The target is Mini-ribonuclease 3 from Bacillota, a small enzyme involved in ribosomal RNA maturation. The site on it, addressed here by a nanobody, is a largely helical surface that mixes hydrophobic and charged side chains and adjoins a loop near the C-terminus. All structures and binding effects described here are inferred by computation, and none is measured.

Target sequence: METRMIPPLALAYIGDSVYELYIREKLLLSGVTNVRRLHGKAVGYVKAKAQAEGLRRIMDILTEEELNVVKRGRNAKSYTVPKNADVQDYRHATGLEALIGYLYLKGDTDRLMFLMEQLISNIDDEKKGE

Starting nanobody sequence: QVKLEESGGGSVQAGGSLRLSCAASGHTISTVGMGWFRQVPGKEREGVARISIRDGSTWYADSVRDRFTISQDNAKNTVYLQMNSLKLEDTAIYYCTLAVRPSPYSLVPIYVWGQGTQVTVSS

Structure prediction before any mutation:
């Protein structure tokens, strides 16, 4: 199956897991080894608002192909957003997750790694908060 | 073993310019990118600029966008940071970094760090 033919919500479904794995691995390697603290810190990085802010950090370095995947993910319609949640944050997070899933399934792991490293700041300093 | 040697730091008046250089020796085949971080003593380290080895794309922190330029010279295994319109808040220790993929299965690079070079901006 060609990766470009995968529906954007399926790409986002995979990308959600890949990004969570990335965040957990990065926190663990930065020295956060208490599982309760690891979970608490990871939630802060993977929530929709944080992902939307992360996407903004990288928008201007995306290729045309990558930007198209983000737009497809942002425009996908099919799931419930909590009534009091920011709809734009959830749409942007879905766009980011679709991009992550796309690059992962395509096997473009070097590009994926480069982009993910730009999504967050200060994660290497989480050890200091312990 | 990879080593990074920084140069070009020093003192400059606000509004001035400095150019940092970082030469890599013992370069690995698993390189993802090179970059610069900075740290004000007592504060968290922050990324400043990064360049992808794969395609030369660059990234800049919002605080330095349009003032700093990262570039590379592949023939010399060297990355540069041109710092223009320097401000007092740019005072920090600047570290060159090399992002290396430790295995084909890891999603997180490891960083090789230089020793750091002091940049001091005065009024």
């Amino acid at each position: 199956m060609e990766t470009r033919m995968i529906p954007p919500l399926a790409l986002a479904y995979i990308g959600d897991s890949v990004y969570e794995l990335y965040i957990r691995e990065k926190l663990l390697l930065s020295g956060v080894t208490n599982v309760r603290r690891l979970h608490g810190k990871a939630v802060g990085y993977v929530k929709a608002k944080a992902q939307a802010e992360g996407l903004r950090r990288i928008m201007d370095i995306l290729t045309e192909e990558e930007l198209n995947v983000v737009k497809r993910g942002r425009n996908a319609k099919s799931y419930t957003v909590p009534k009091n949640a920011d709809v734009q944050d959830y749409r942007h997070a879905t766009g980011l997750e679709a991009l992550i899933g796309y690059l992962y399934l395509k096997g473009d792991t070097d590009r994926l790694m480069f982009l993910m490293e730009q999504l967050i700041s200060n994660i290497d300093d989480e050890k200091k908060g312990e | 073993q990879v080593k990074l040697e920084e140069s070009g730091g020093g003192s400059v008046q606000a509004g001035g310019s400095l150019r940092l250089s970082c030469a890599a020796s013992g370069h690995t085949i698993s390189t993802v990118g090179m970059g610069w971080f900075r740290q004000v003593p007592g504060k968290e380290r922050e990324g400043v600029a990064r360049i992808s080895i794969r395609d030369g794309s660059t990234w800049y922190a919002d605080s330095v966008r349009d003032r700093f330029t990262i570039s590379q010279d592949n023939a010399k295994n060297t990355v540069y940071l041109q710092m223009n319109s320097l401000k007092l808040e740019d005072t920090a220790i600047y570290y060159c970094t090399l992002a290396v993929r430790p295995s084909p299965y890891s999603l997180v690079p490891i960083y090789v760090w230089g020793q750091g070079t002091q940049v001091t901006v005065s009024s």

Each mutant is made from, and compared with, the template, meaning the best design so far. Initially this is the starting nanobody.

The substitution P109D replaces a CDR3 proline that rests against target M113 and E117. Predicted affinity falls sharply, and the mutant cannot be placed on the target with confidence. Aspartate probably suffers from bringing a negative charge beside E117, while also giving up the ring that restrains the loop.

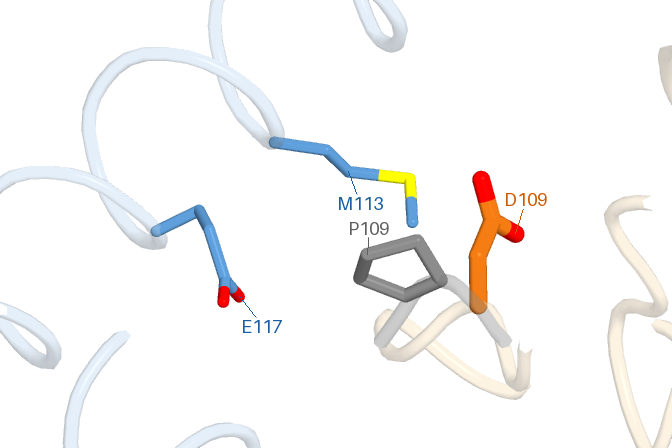
P109D is shown with target M113 and E117, with the old side chain in gray, the new one in orange and target residues in blue. Only one of the repeated predictions is pictured each time, with dashes for its possible hydrogen bonds; the text follows the consensus of the predictions, so the two can differ.

L107F puts an aromatic ring in place of a CDR3 leucine that contacts target L21, Y22 and M116. The mutant ranks worse. The phenylalanine keeps Y22 but exchanges the other partners for V18 and M113. Nearby, binder P109 gains contact with target Y22 and a backbone hydrogen bond to K26, while binder R101 and V108 lose their packing against target T109 and L29, respectively. The ring seems to fit only by shifting the loop.

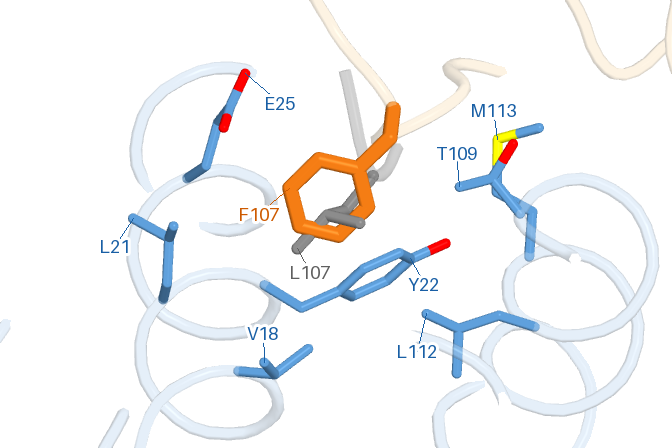
L107F is shown with target V18, L21, Y22, E25, T109, L112 and M113.

The neighbouring CDR3 valine nestles among target Y22, E25, K26 and L29, and V108I lengthens it by one carbon. The modelled interface deteriorates severely, leaving no reliable binding geometry. Since the chemistry hardly changes, the likely cause is a lack of room against this helix.

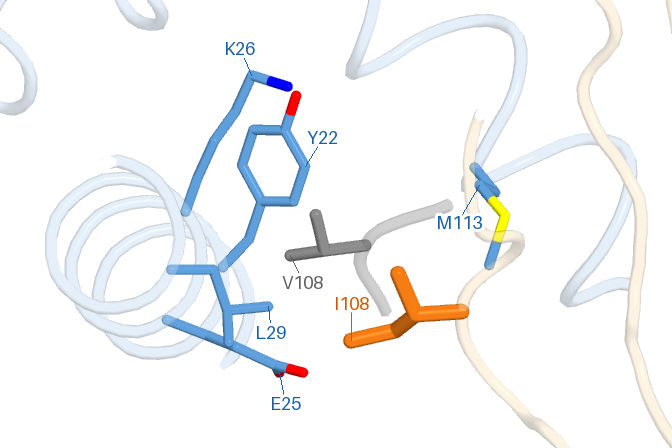
V108I is overlaid on the template's pose, with target Y22, E25, K26, L29 and M113.

Y111H alters a CDR3 tyrosine that both lies against target E117 and hydrogen-bonds to it. This mutant is expected to be a weaker binder. Histidine retains the hydrogen bond but not the packing, and binder L107 loses touch with target M116. The larger ring therefore appears to contribute something beyond its polar group.

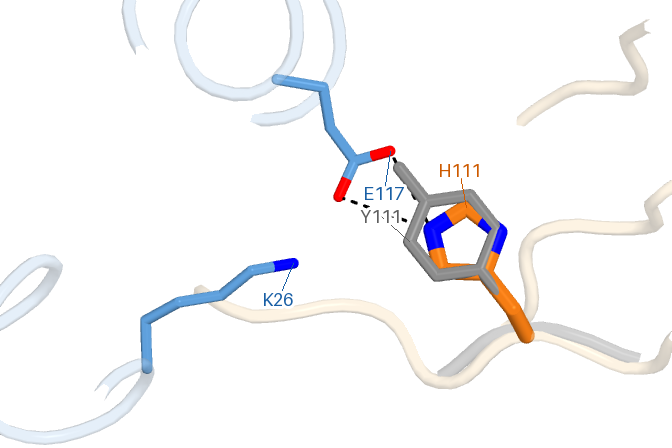
Y111H is shown with target K26 and E117.

L107V shortens the CDR3 leucine that meets target L21, Y22 and M116. The mutant ranks far lower and has no dependable placement. Valine is still hydrophobic, but it branches next to the backbone and may be unable to reach between the target's helices.

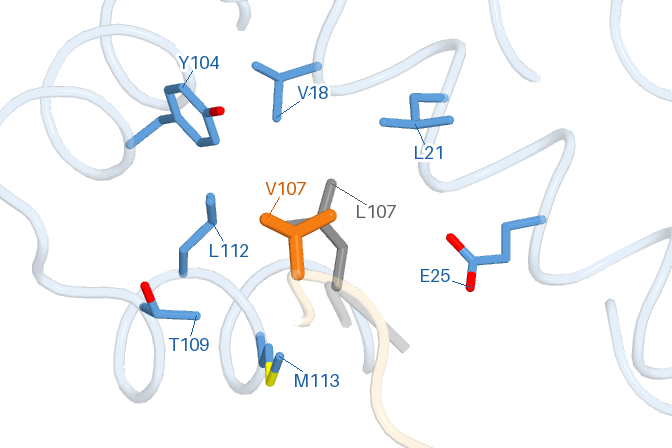
L107V is shown with target V18, L21, E25, Y104, T109, L112 and M113.

At the same position, L107Q offers a polar amide to target L21, Y22 and M116. Predicted affinity falls steeply, and no convincing complex emerges. Glutamine has sufficient length, but burying its amide among largely nonpolar side chains is probably costly.

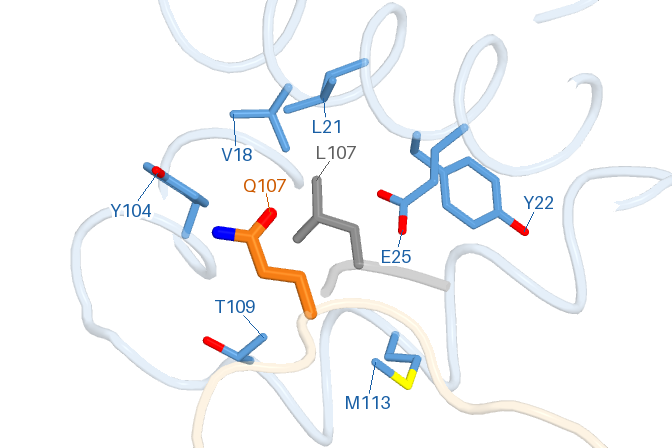
L107Q is overlaid on the template's pose, with target V18, L21, Y22, E25, Y104, T109 and M113.

Y111R exchanges the CDR3 tyrosine that contacts and hydrogen-bonds to target E117 for a positively charged residue. The mutant ranks far worse. Although arginine could in principle pair with the glutamate, the prediction settles on no trustworthy arrangement. Taken with the milder loss for histidine, this suggests that a flat, rigid ring matters more here than complementary charge.

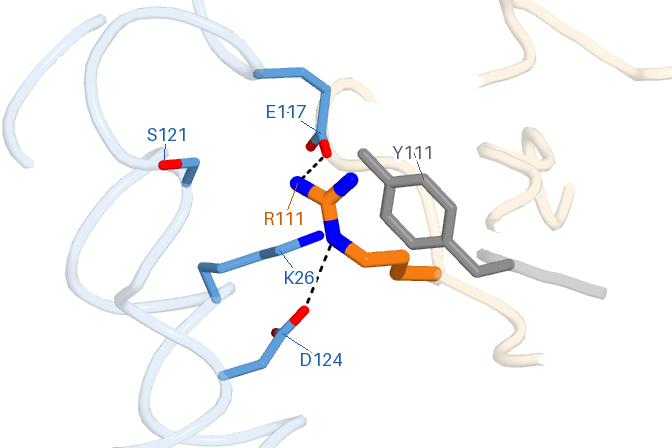
Y111R is shown with target K26, E117, S121 and D124.

P109Y introduces a large aromatic side chain where the CDR3 proline touches target M113 and E117. The modelled interface deteriorates greatly, and the nanobody's position becomes uncertain. Tyrosine and aspartate have little in common, so their shared result points to a need for proline's compact shape or backbone constraint.

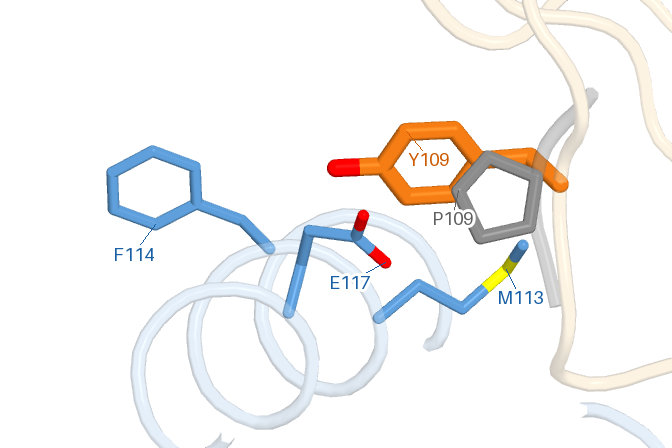
P109Y is shown with target M113, F114 and E117.

V108M places a long, flexible side chain at the CDR3 position surrounded by target Y22, E25, K26 and L29. The mutant is expected to be a much weaker binder, and it has no well-defined bound state. As with isoleucine, a hydrophobic residue larger than valine seems not to fit.

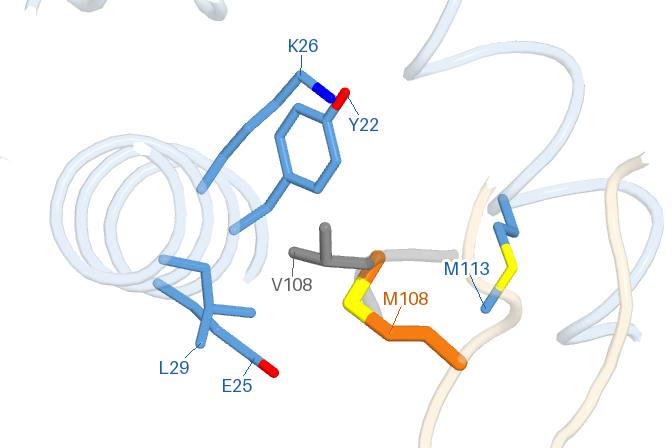
V108M is overlaid on the template's pose, with target Y22, E25, K26, L29 and M113.

In CDR2, S52T adds a methyl group to a serine that sits against target F114. Predicted affinity falls by a wide margin, and the model is too uncertain to supply new contacts. The methyl may crowd the phenylalanine ring or disturb the conformation of CDR2.

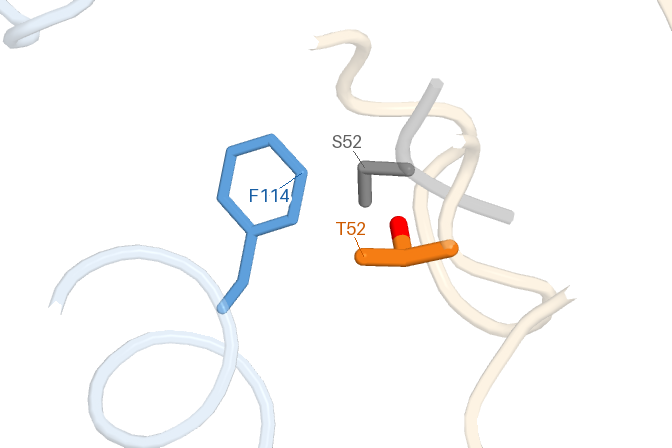
S52T is shown with target F114.

I110K puts a charged side chain in place of a CDR3 isoleucine that has no persistent contact with the target. The mutant ranks higher and becomes the template. The lysine has no stable partner either, so the contacts do not explain the gain. Lysine may simply be better suited to a position that faces solvent.

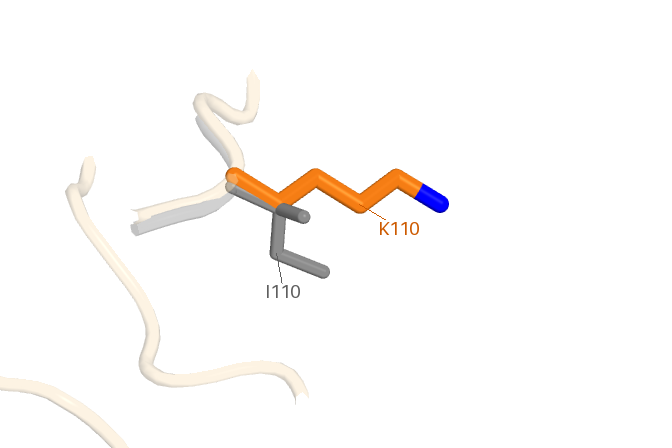
I110K is shown with no target residue near enough to draw.

On the template carrying I110K, P109Y again replaces the proline lying against target M113 and E117. The mutant ranks far lower, with no credible docking arrangement. The adjacent lysine apparently does nothing to relax the preference for proline.

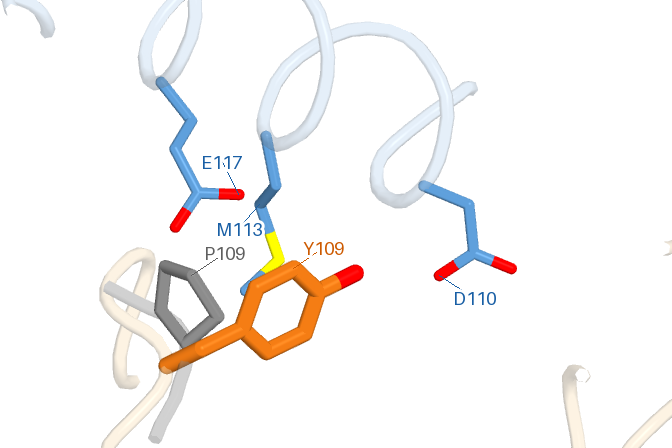
P109Y is shown with target D110, M113 and E117.

P102V replaces another CDR3 proline, one that makes no lasting contact with the target. The modelled interface improves, and the substitution joins I110K in the template. The valine does not itself engage the target. However, binder R101 now hydrogen-bonds to target T109 instead of packing against it, and binder L107 gains contact with target T109 and L112. Releasing the proline's constraint plausibly lets the loop seat itself more closely.

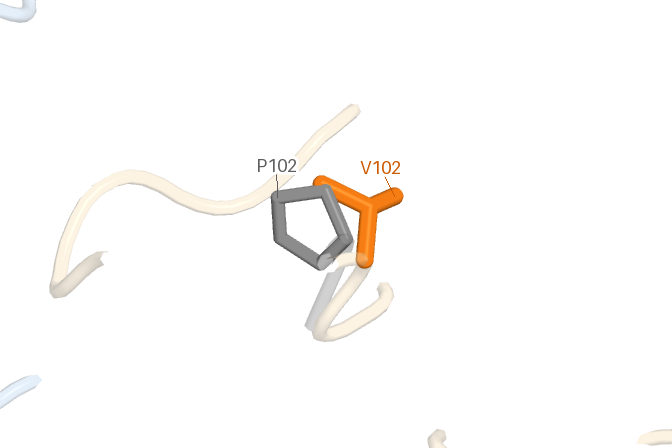
P102V is shown with no target residue near enough to draw.

In this template, the CDR3 leucine lies among target Y104, T109, L112, M113 and M116, and L107I moves its branch point without changing its size. Predicted affinity falls sharply. Isoleucine touches only target Y22 and L112, binder V108 loses target L29, and the salt bridge from framework R65 to target D60 disappears. Together with the valine mutant, this suggests that branching beside the backbone fits poorly here, even when hydrophobicity is preserved.

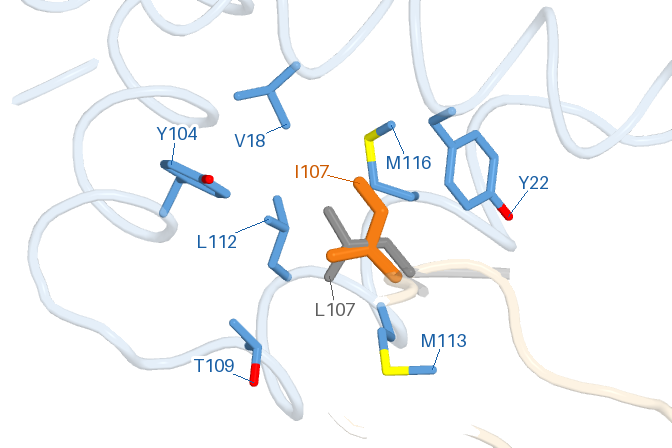
L107I is shown with target V18, Y22, Y104, T109, L112, M113 and M116.

G33S gives a small polar side chain to a CDR1 glycine with no consistent target partner. Predicted affinity rises, and the substitution is carried forward. The serine lies against target F114 and hydrogen-bonds to E117. In the framework, F37 gains contact with target I123, and E44 touches and hydrogen-bonds to target N122. Binder R54 no longer sits near the like-charged target R111, although binder S57 loses its hydrogen bond to that arginine and binder P109 loses contact with E117. Serine probably helps by filling a small gap while satisfying the glutamate, though the wider adjustments may also contribute.

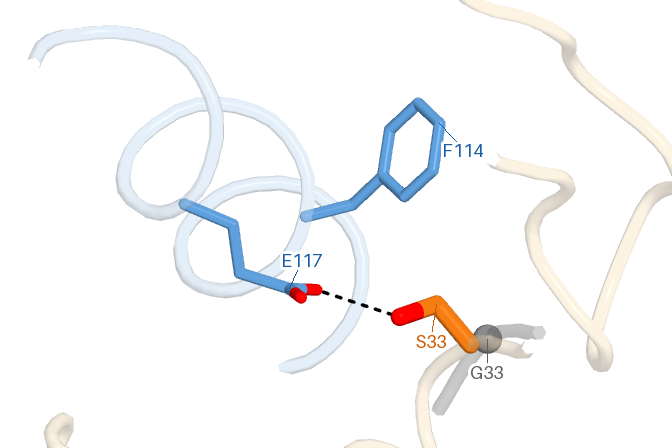
G33S is shown with target F114 and E117.

The best design overall combines G33S, P102V and I110K. It ranks far better than the starting nanobody, and its interface is predicted with confidence.

Final nanobody sequence: QVKLEESGGGSVQAGGSLRLSCAASGHTISTVSMGWFRQVPGKEREGVARISIRDGSTWYADSVRDRFTISQDNAKNTVYLQMNSLKLEDTAIYYCTLAVRVSPYSLVPKYVWGQGTQVTVSS

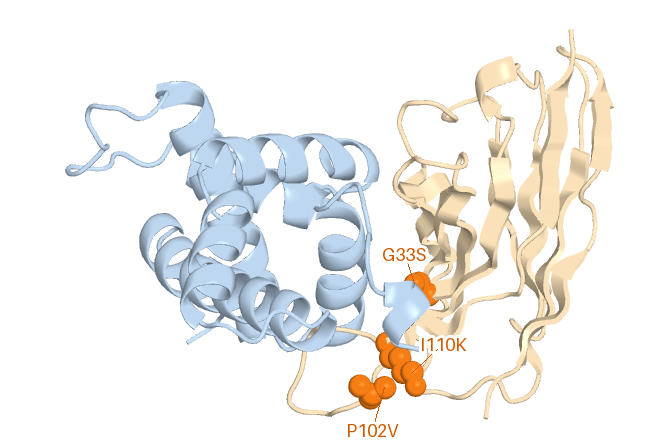
The whole final complex is shown with the target in pale blue, the binder in pale orange and the side chains that differ from the start as orange spheres.

Against this target, the predictions favor a closely fitted hydrophobic stretch of CDR3: leucine at 107 against target L112 and M113, valine at 108 against Y22, E25 and K26, and proline at 109 against M113. They also favor small serines at binder positions 33 and 52 beside target F114, and tyrosine at 111, which joins binder S33 and R50 in making polar contacts to target E117. Around this core, binder W59 lies against target R57, I61 and Q118, and binder D62, R65 and R101 form salt bridges with target R56, D60 and D110, respectively, although no mutant tests these positions.

The changes to avoid are polarity, aromatic bulk or branching near the backbone at binder position 107, extra size at 108 or 52, and loss of P109 or Y111. Even conservative substitutions in this core lower predicted affinity. The modelled gains come instead from positions that initially have no stable target contact, with serine preferred at 33, valine at 102 and lysine at 110.